A tyrosine on a β-strand lay at the heart of the modelled binding site on the target, a bacterial polymer-forming cytoskeletal protein. The binder was a nanobody of 122 residues, with both chains numbered sequentially rather than by an antibody scheme. All structures and outcomes were computed, and none was confirmed by experiment.

Target sequence: MKKRDEINAFLGSNTEFEGKLSFAGTVRIDGRFKGEIYTEGTLIVGETALIESNVYVNHIVISGEIRGNIVAGKRIEIHAPGKVFGNIEAPAVVIDEGVIFEGNCRMTKPNQSEEQKLAVVR

Starting nanobody: QWQLVESGGGLVQAGGSLRLSCTASGFTSRIPVMGWYRQTAGNEREWVAAINYGGSTNYADSVKGRFTISRDNAKNTVYLQMNSLKPEDTAVYYCAALHWSRDPDDGIRWYWGQGTPVTVSS

Backbone model:
């Protein structure tokens, strides 16, 4: 049996939670969350979600609103109508048209051995 | 090669205090989160406290008000001030750092020190 997706927790659109969320695999949030999020897995932030949190993940897919800083080990994807207010850091960042992003973006290359073309800016 | 080197453990009477420190070296960039975990024989490691690069802190309920985490980013050092110690605080305390793996397929992960024993006698 192949493991494809497992949702370890789901926070619905009319609920609110405050605390520390730590998990493996994939979690989807459609409601309100305030606190800290740690995972070596994937966080999915639905269109109705409001996340007031620092977020430490490997992969995050954002269609809702995040207020806080995001560090991703692999990838940050922000899709419309997503809104992110805070600093983001990841080796790969995708920001679609129609997204609101306000903050700084740092592109991280933790295992870079070939020449670097992105160092043009300072 | 990266290292996390703990110090400050030892034997202390209940009600006493200890200060743990941990210096990180060999990490190629800033460390987003540093923290402390502890472990008693036969049990899994238990989270104690964490601090991000900007100084935001989080504590396990069992230590709130008694333990204080801090960090010196210039020295890559994290500290745990442990006050009002109880016999149940007896454990091996591990320094932890959240950082990008050298293998890009692994993303971010926790790195662990070798641990420093703390014994609180009654």
């Amino acid at each position: 049996m192949k493991k494809r997706d497992e949702i370890n927790a789901f926070l619905g659109s009319n609920t609110e939670f405050e605390g520390k969320l730590s998990f493996a695999g994939t979690v989807r949030i459609d409601g309100r969350f305030k606190g800290e999020i740690y995972t070596e897995g994937t966080l999915i932030v639905g269109e109705t979600a409001l996340i007031e949190s620092n977020v430490y993940v490997n992969h995050i897919v954002i269609s809702g609103e995040i207020r806080g800083n995001i560090v991703a080990g692999k990838r940050i994807e922000i899709h419309a109508p997503g809104k992110v207010f805070g600093n983001i850091e990841a080796p790969a960042v995708v920001i679609d048209e129609g997204v609101i992003f306000e903050g700084n973006c740092r592109m991280t290359k933790p295992n870079q051995s070939e020449e670097q073309k992105l160092a043009v800016v300072r | 090669q990266w290292q996390l080197v703990e110090s400050g453990g030892g034997l202390v009477q209940a009600g006493g205090s200890l200060r743990l420190s941990c210096t990180a070296s060999g990490f190629t960039s800033r460390i987003p989160v540093m923290g402390w975990y502890r472990q008693t024989a036969g049990n899994e490691r238990e989270w104690v406290a964490a601090i991000n690069y900007g100084g935001s802190t989080n504590y396990a309920d069992s230590v709130k008000g008694r333990f204080t985490i801090s960090r010196d980013n210039a020295k890559n050092t994290v500290y745990l001030q442990m006050n009002s110690l109880k016999p149940e605080d007896t454990a091996v305390y591990y320094c932890a750092a959240l950082h990008w793996s050298r293998d890009p397929d692994d993303g971010i992960r926790w790195y662990w020190g070798q641990g420093t024993p703390v014994t609180v006698s009654s």

In the starting model this tyrosine, target Y56, met binder V33 from CDR1, N52 from CDR2 and L98 from CDR3. Binder V33 and W110 also rested against target Y38.

The first variant, N52E/I108L, showed a decline in predicted affinity from the starting design. Binder N52 had donated or accepted a hydrogen bond at target Y56, while I108 in CDR3 had lain against target N58 and G73 and bonded to N58 through its backbone. The variant could not be placed reliably, and neither mutation could be blamed separately.

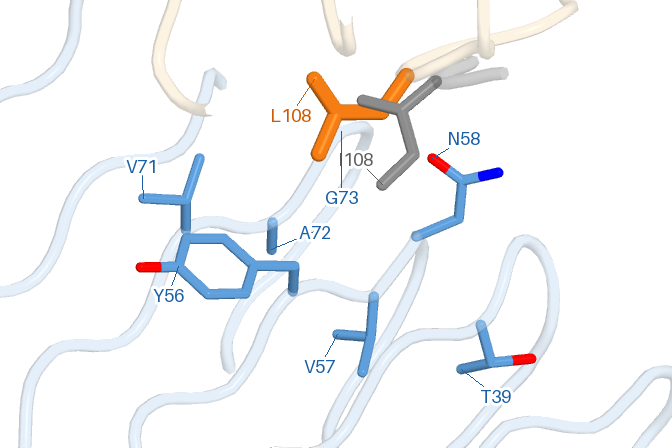
I108L near target Y56, N58 and G73, with the old side chain in gray, the new one in orange and target residues in blue. Throughout, dashed lines are the polar contacts of just the one model drawn; only those that persist from model to model count as bonds in the text.

The modelled interaction between the target and the R30S/I108M variant suffered. Serine removed a CDR1 salt bridge to target E89, along with a possible repulsion from target R106, and methionine put a flexible chain in place of the branched isoleucine. No dependable binding geometry emerged to show which change mattered.

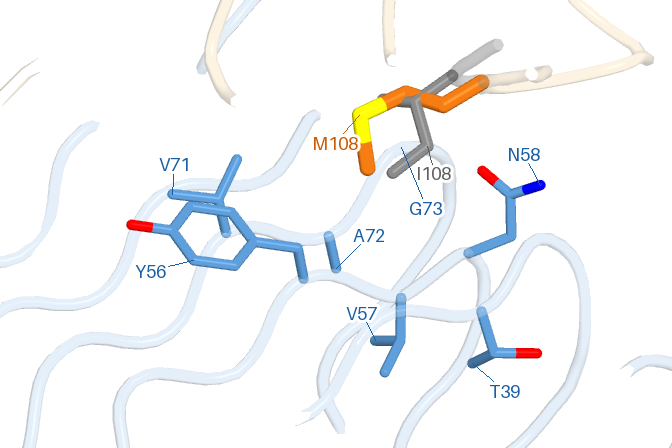
I108M beside target V57, N58 and G73.

For N52E alone, the computed verdict was unfavorable. Glutamate is longer than asparagine and carries a charge, so it may have been unable to preserve the hydrogen bond to target Y56, although its own position remained uncertain.

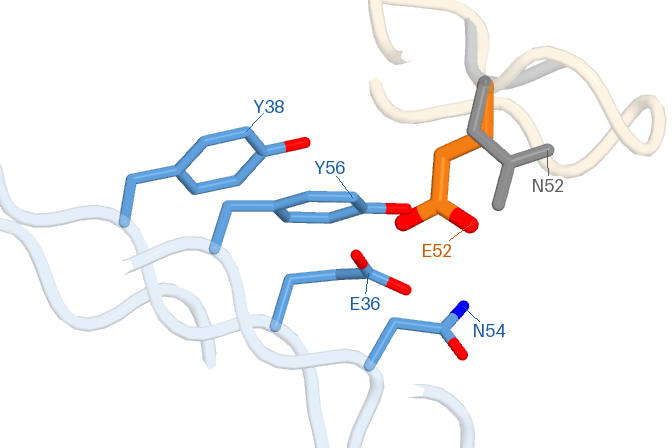
N52E, overlaid on the earlier pose, among target E36, Y38, N54 and Y56.

With I108V, predicted binding weakened. Valine kept the branching of isoleucine and lacked only one carbon, yet the complex was no longer well defined. The full side chain was probably needed to fill the space beside target N58 and G73.

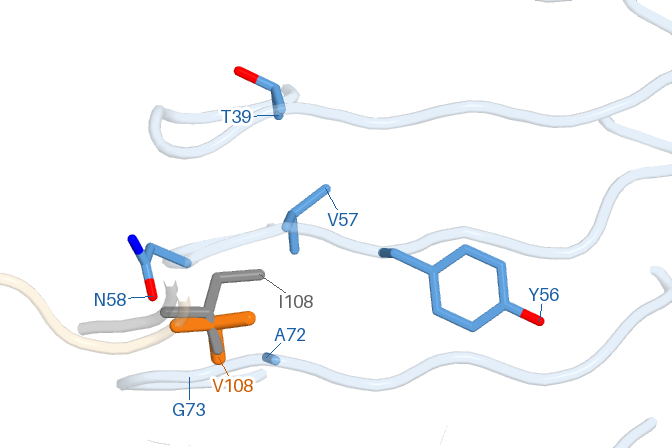
I108V next to target Y56, N58 and G73.

Expected affinity also fell with V33Q/N52G. Polar glutamine replaced a compact hydrophobic residue lying against target Y38 and Y56, and glycine removed the side chain that had bonded to Y56. Either could have disturbed the fit around the tyrosines, but the model offered no trustworthy arrangement to inspect.

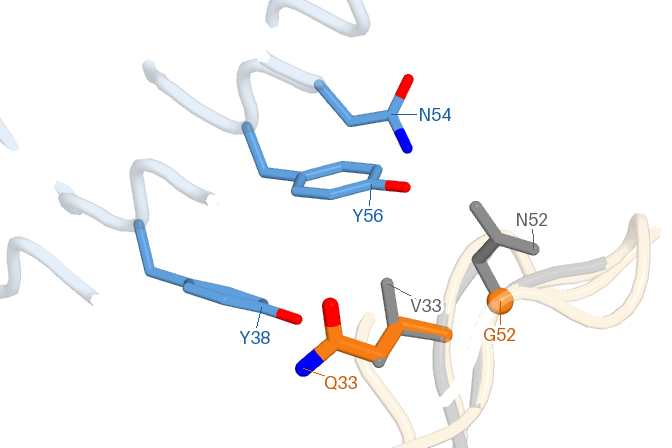
V33Q/N52G, superimposed on the earlier pose, with target Y38, N54 and Y56.

The predicted interaction suffered in the S56L/W100N variant. Binder S56 had only grazed target E36 and N54, whereas W100 in CDR3 had spread across target V71, G73, E89, T108 and P110 and bonded to the backbone of A72. Losing so broad a ring seemed the likelier cause, though the mutations were not separated and the docking was uncertain.

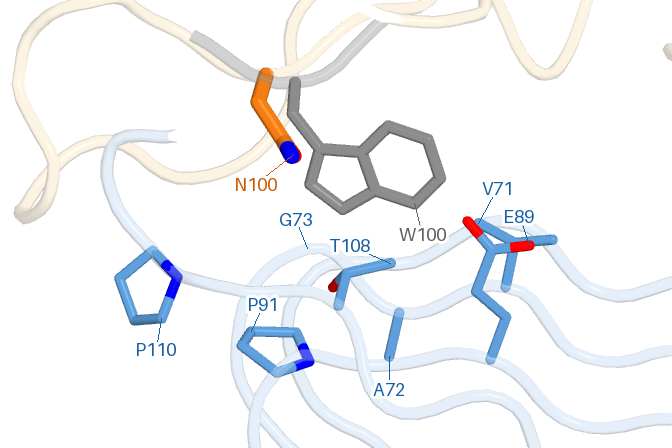
W100N among target V71, G73, E89, T108 and P110.

For V33T/I108F, the modelled verdict was unfavorable. Threonine introduced a hydroxyl where valine had met the target tyrosines, and phenylalanine may have been too bulky for the space by target G73. Without a reliable complex both explanations stayed tentative, and the starting nanobody remained the best design so far.

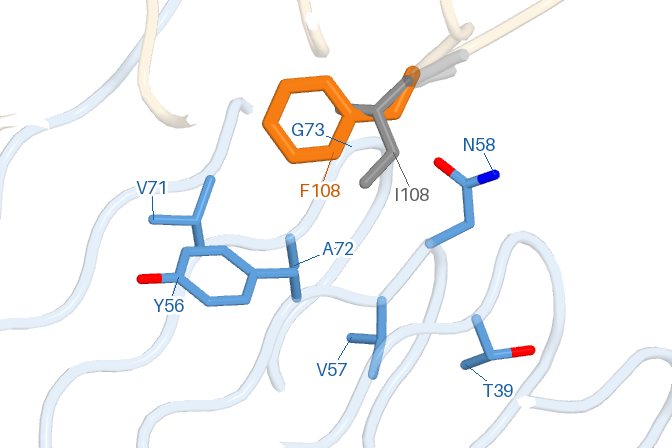
I108F, laid over the earlier pose, near target Y56, N58 and G73.

With S29A/D106I, predicted binding improved, and both mutations were carried forward. Binder S29 had lacked a steady partner, but A29 settled against target Q112. D106 had merely brushed target N58 and K74, whereas I106 made a backbone hydrogen bond to N58. Although binder P32 lost touch with target V71, W2 reached target E114, and G26 and T28 paired backbone to backbone with target E115 and S113, respectively. The gain plausibly came from engaging this C-terminal loop of the target.

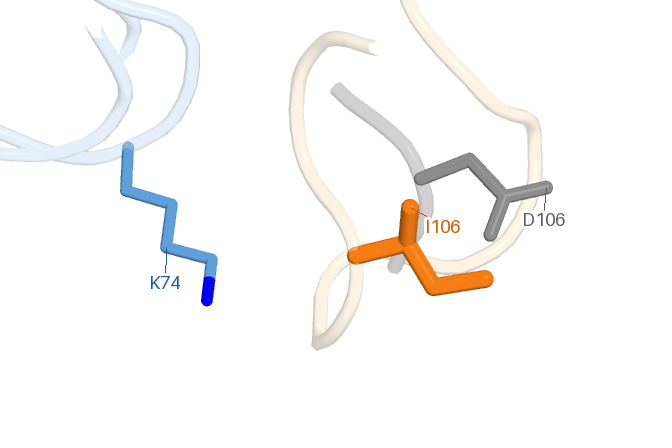
D106I beside target K74.

The binder mutation N58L, in CDR2, raised predicted affinity further and was kept. The asparagine had been in only marginal contact with target E36 and Y38. Leucine lay against target K20 and E36, and binder A50 gained contact with target Y38. Lysine and glutamate carry their charges on hydrocarbon stems, which probably suited a nonpolar neighbour.

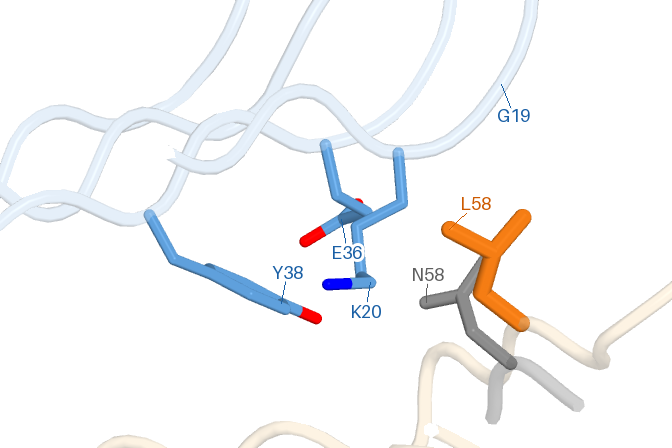
Binder N58L facing target K20, E36 and Y38.

The computed interaction between the target and the I106L variant suffered. The backbone hydrogen bond to target N58 survived, but binder Q1 parted from target E115 and K117, and W2 from target E114. The local contacts did not explain these distant losses.

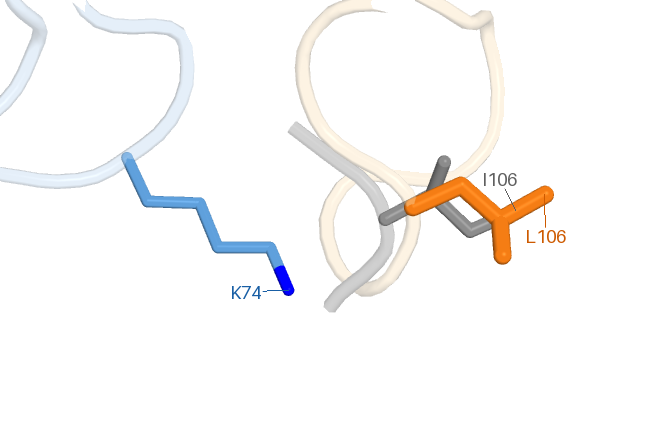
I106L near target K74.

For the reversion A29S, the predicted verdict was unfavorable. Serine scarcely reached target Q112, binder T28 lost its hydrogen bond to the backbone of target N111, and Q1 again left target E115 and K117. This isolated a contribution from alanine, whose methyl group presumably sat against the loop more comfortably than a side chain bearing a hydroxyl.

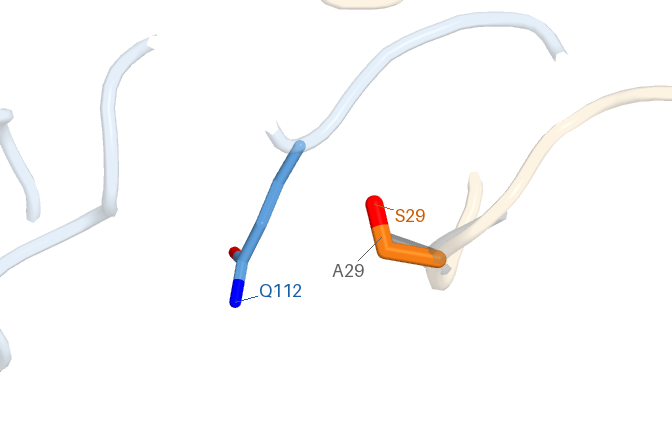
A29S next to target Q112.

With S56T/W100L, modelled binding weakened sharply. Threonine, like serine before it, only skimmed target E36. Tryptophan had covered target V71, E89, T108 and Q112 and shared a backbone hydrogen bond with E114, whereas the smaller leucine met G73 and P110 instead. Binder W110 gained contact with target E40, but Q1 and W2 released the C-terminal loop.

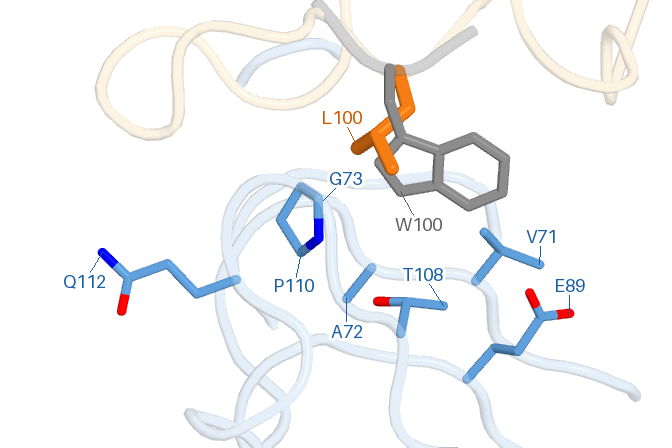
W100L among target V71, G73, E89, T108, P110 and Q112.

S56T alone improved predicted affinity over the best design so far and was retained. Here threonine rested on target E36, probably helped by its extra methyl group, and binder W110 again reached target E40. The result pointed to W100L as the source of the preceding large loss.

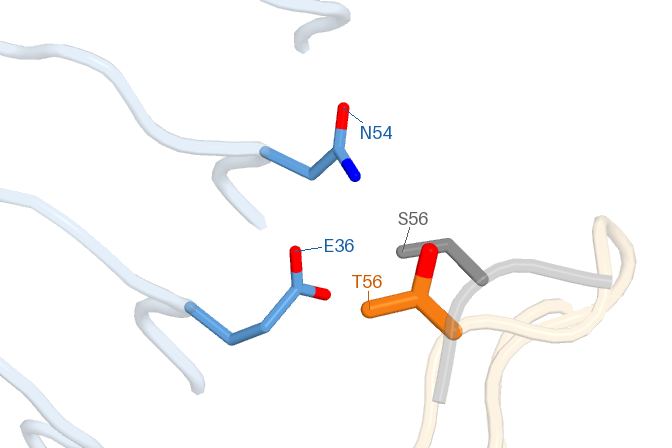
S56T beside target E36 and N54.

The predicted interaction benefited from L58V/D105E, and both mutations were adopted. Valine kept the contacts of leucine with target K20 and E36 and added Y38, while E105 made the same backbone hydrogen bond to target K74 as D105. The new contact suggested a closer fit for the β-branched residue, but neither mutation was tested alone.

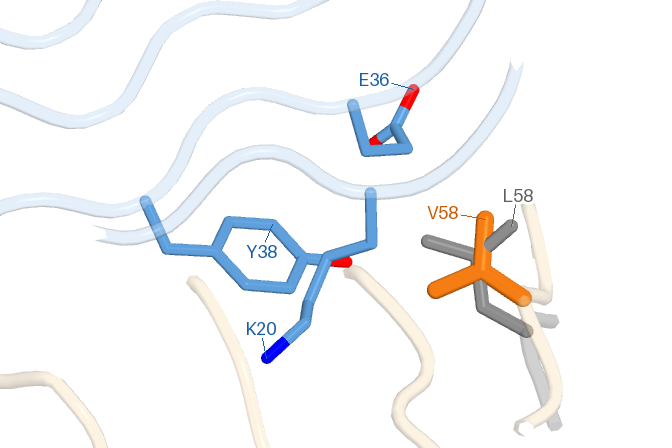
L58V against target K20, E36 and Y38.

For N52H, the computed verdict was strongly unfavorable. Histidine retained a hydrogen bond to target Y56 and leaned on both N54 and Y56, but the CDR1 contacts rearranged. Binder A29, P32 and V33 lost target Q112, Y56 and Y38, respectively, while T28, R30 and P32 found target E115, R106 and V71. The larger ring apparently gained its place at the expense of the neighbouring loop.

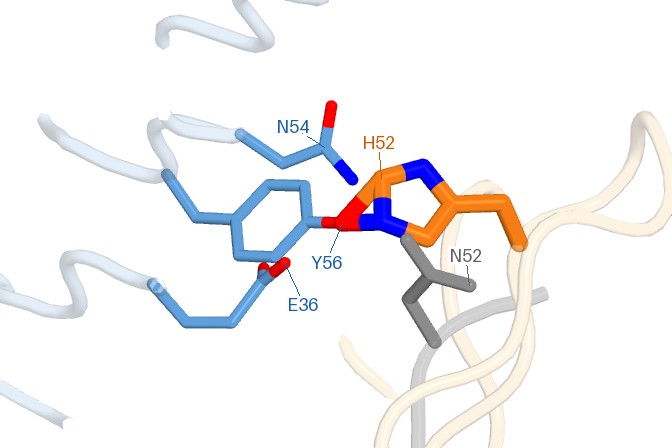
N52H near target E36, N54 and Y56.

With S101K, predicted binding weakened greatly. Serine had lightly touched target S113 and E114, and lysine made equally faint contact with P110 and N111 as the nanobody shifted. Binder Q1, W2 and G26 lost contacts with the C-terminal loop, and new ones from T28, W100 and R109 did not compensate. There may have been too little room for a long, charged side chain.

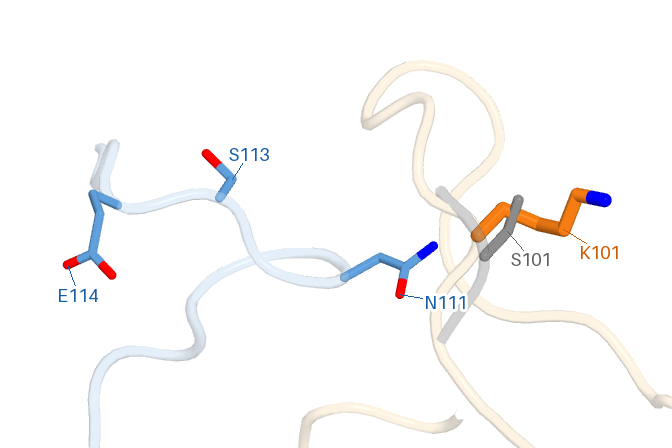
S101K beside target N111, S113 and E114.

Y111I brought a steep decline in expected affinity. This CDR3 tyrosine had both lain against target E114 and hydrogen-bonded to it, and the variant had no dependable placement. Isoleucine lacks the ring and the hydroxyl, so an anchor for the target loop was probably lost.

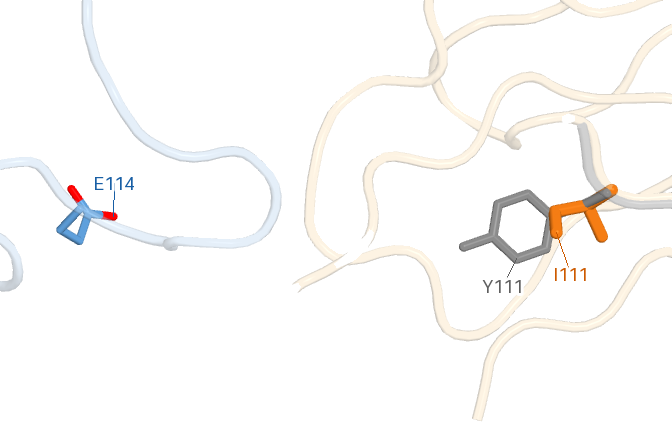
Y111I next to target E114.

The best design overall was therefore the one reached with L58V/D105E. It differed from the start by S29A/S56T/N58V/D105E/D106I and was predicted to bind far better, through a confidently modelled interface.

Final nanobody: QWQLVESGGGLVQAGGSLRLSCTASGFTARIPVMGWYRQTAGNEREWVAAINYGGTTVYADSVKGRFTISRDNAKNTVYLQMNSLKPEDTAVYYCAALHWSRDPEIGIRWYWGQGTPVTVSS

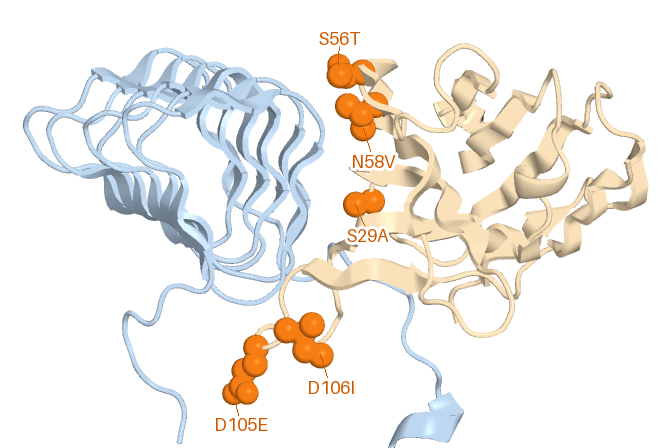
The final complex, with the target in pale blue, the binder in pale orange and side chains that differ from the start as orange spheres.

Taken together, the predictions favored a binder that covered the target strands around Y38 and Y56 while also holding the loop from N111 to K117. At the centre, they favored keeping a small neutral amide at binder position 52, alongside hydrophobic V33, with isoleucine at 108 against target N58 and G73. Large aromatic residues were preferred at binder 100, over target V71 and E89, and at 111, against target E114. Gains accompanied compact side chains at the margins: binder A29 against target Q112, T56 against target E36, and a nonpolar residue at 58 over target K20 and E36, best as valine together with binder E105. Isoleucine was preferred to leucine at binder 106.

The changes to avoid, by the same predictions, were added bulk or charge at binder 52 and 101, reshaping of I108, and loss of the rings at 100 and 111. New contacts did not pay off in variants that also loosened their hold on the target's C-terminal loop.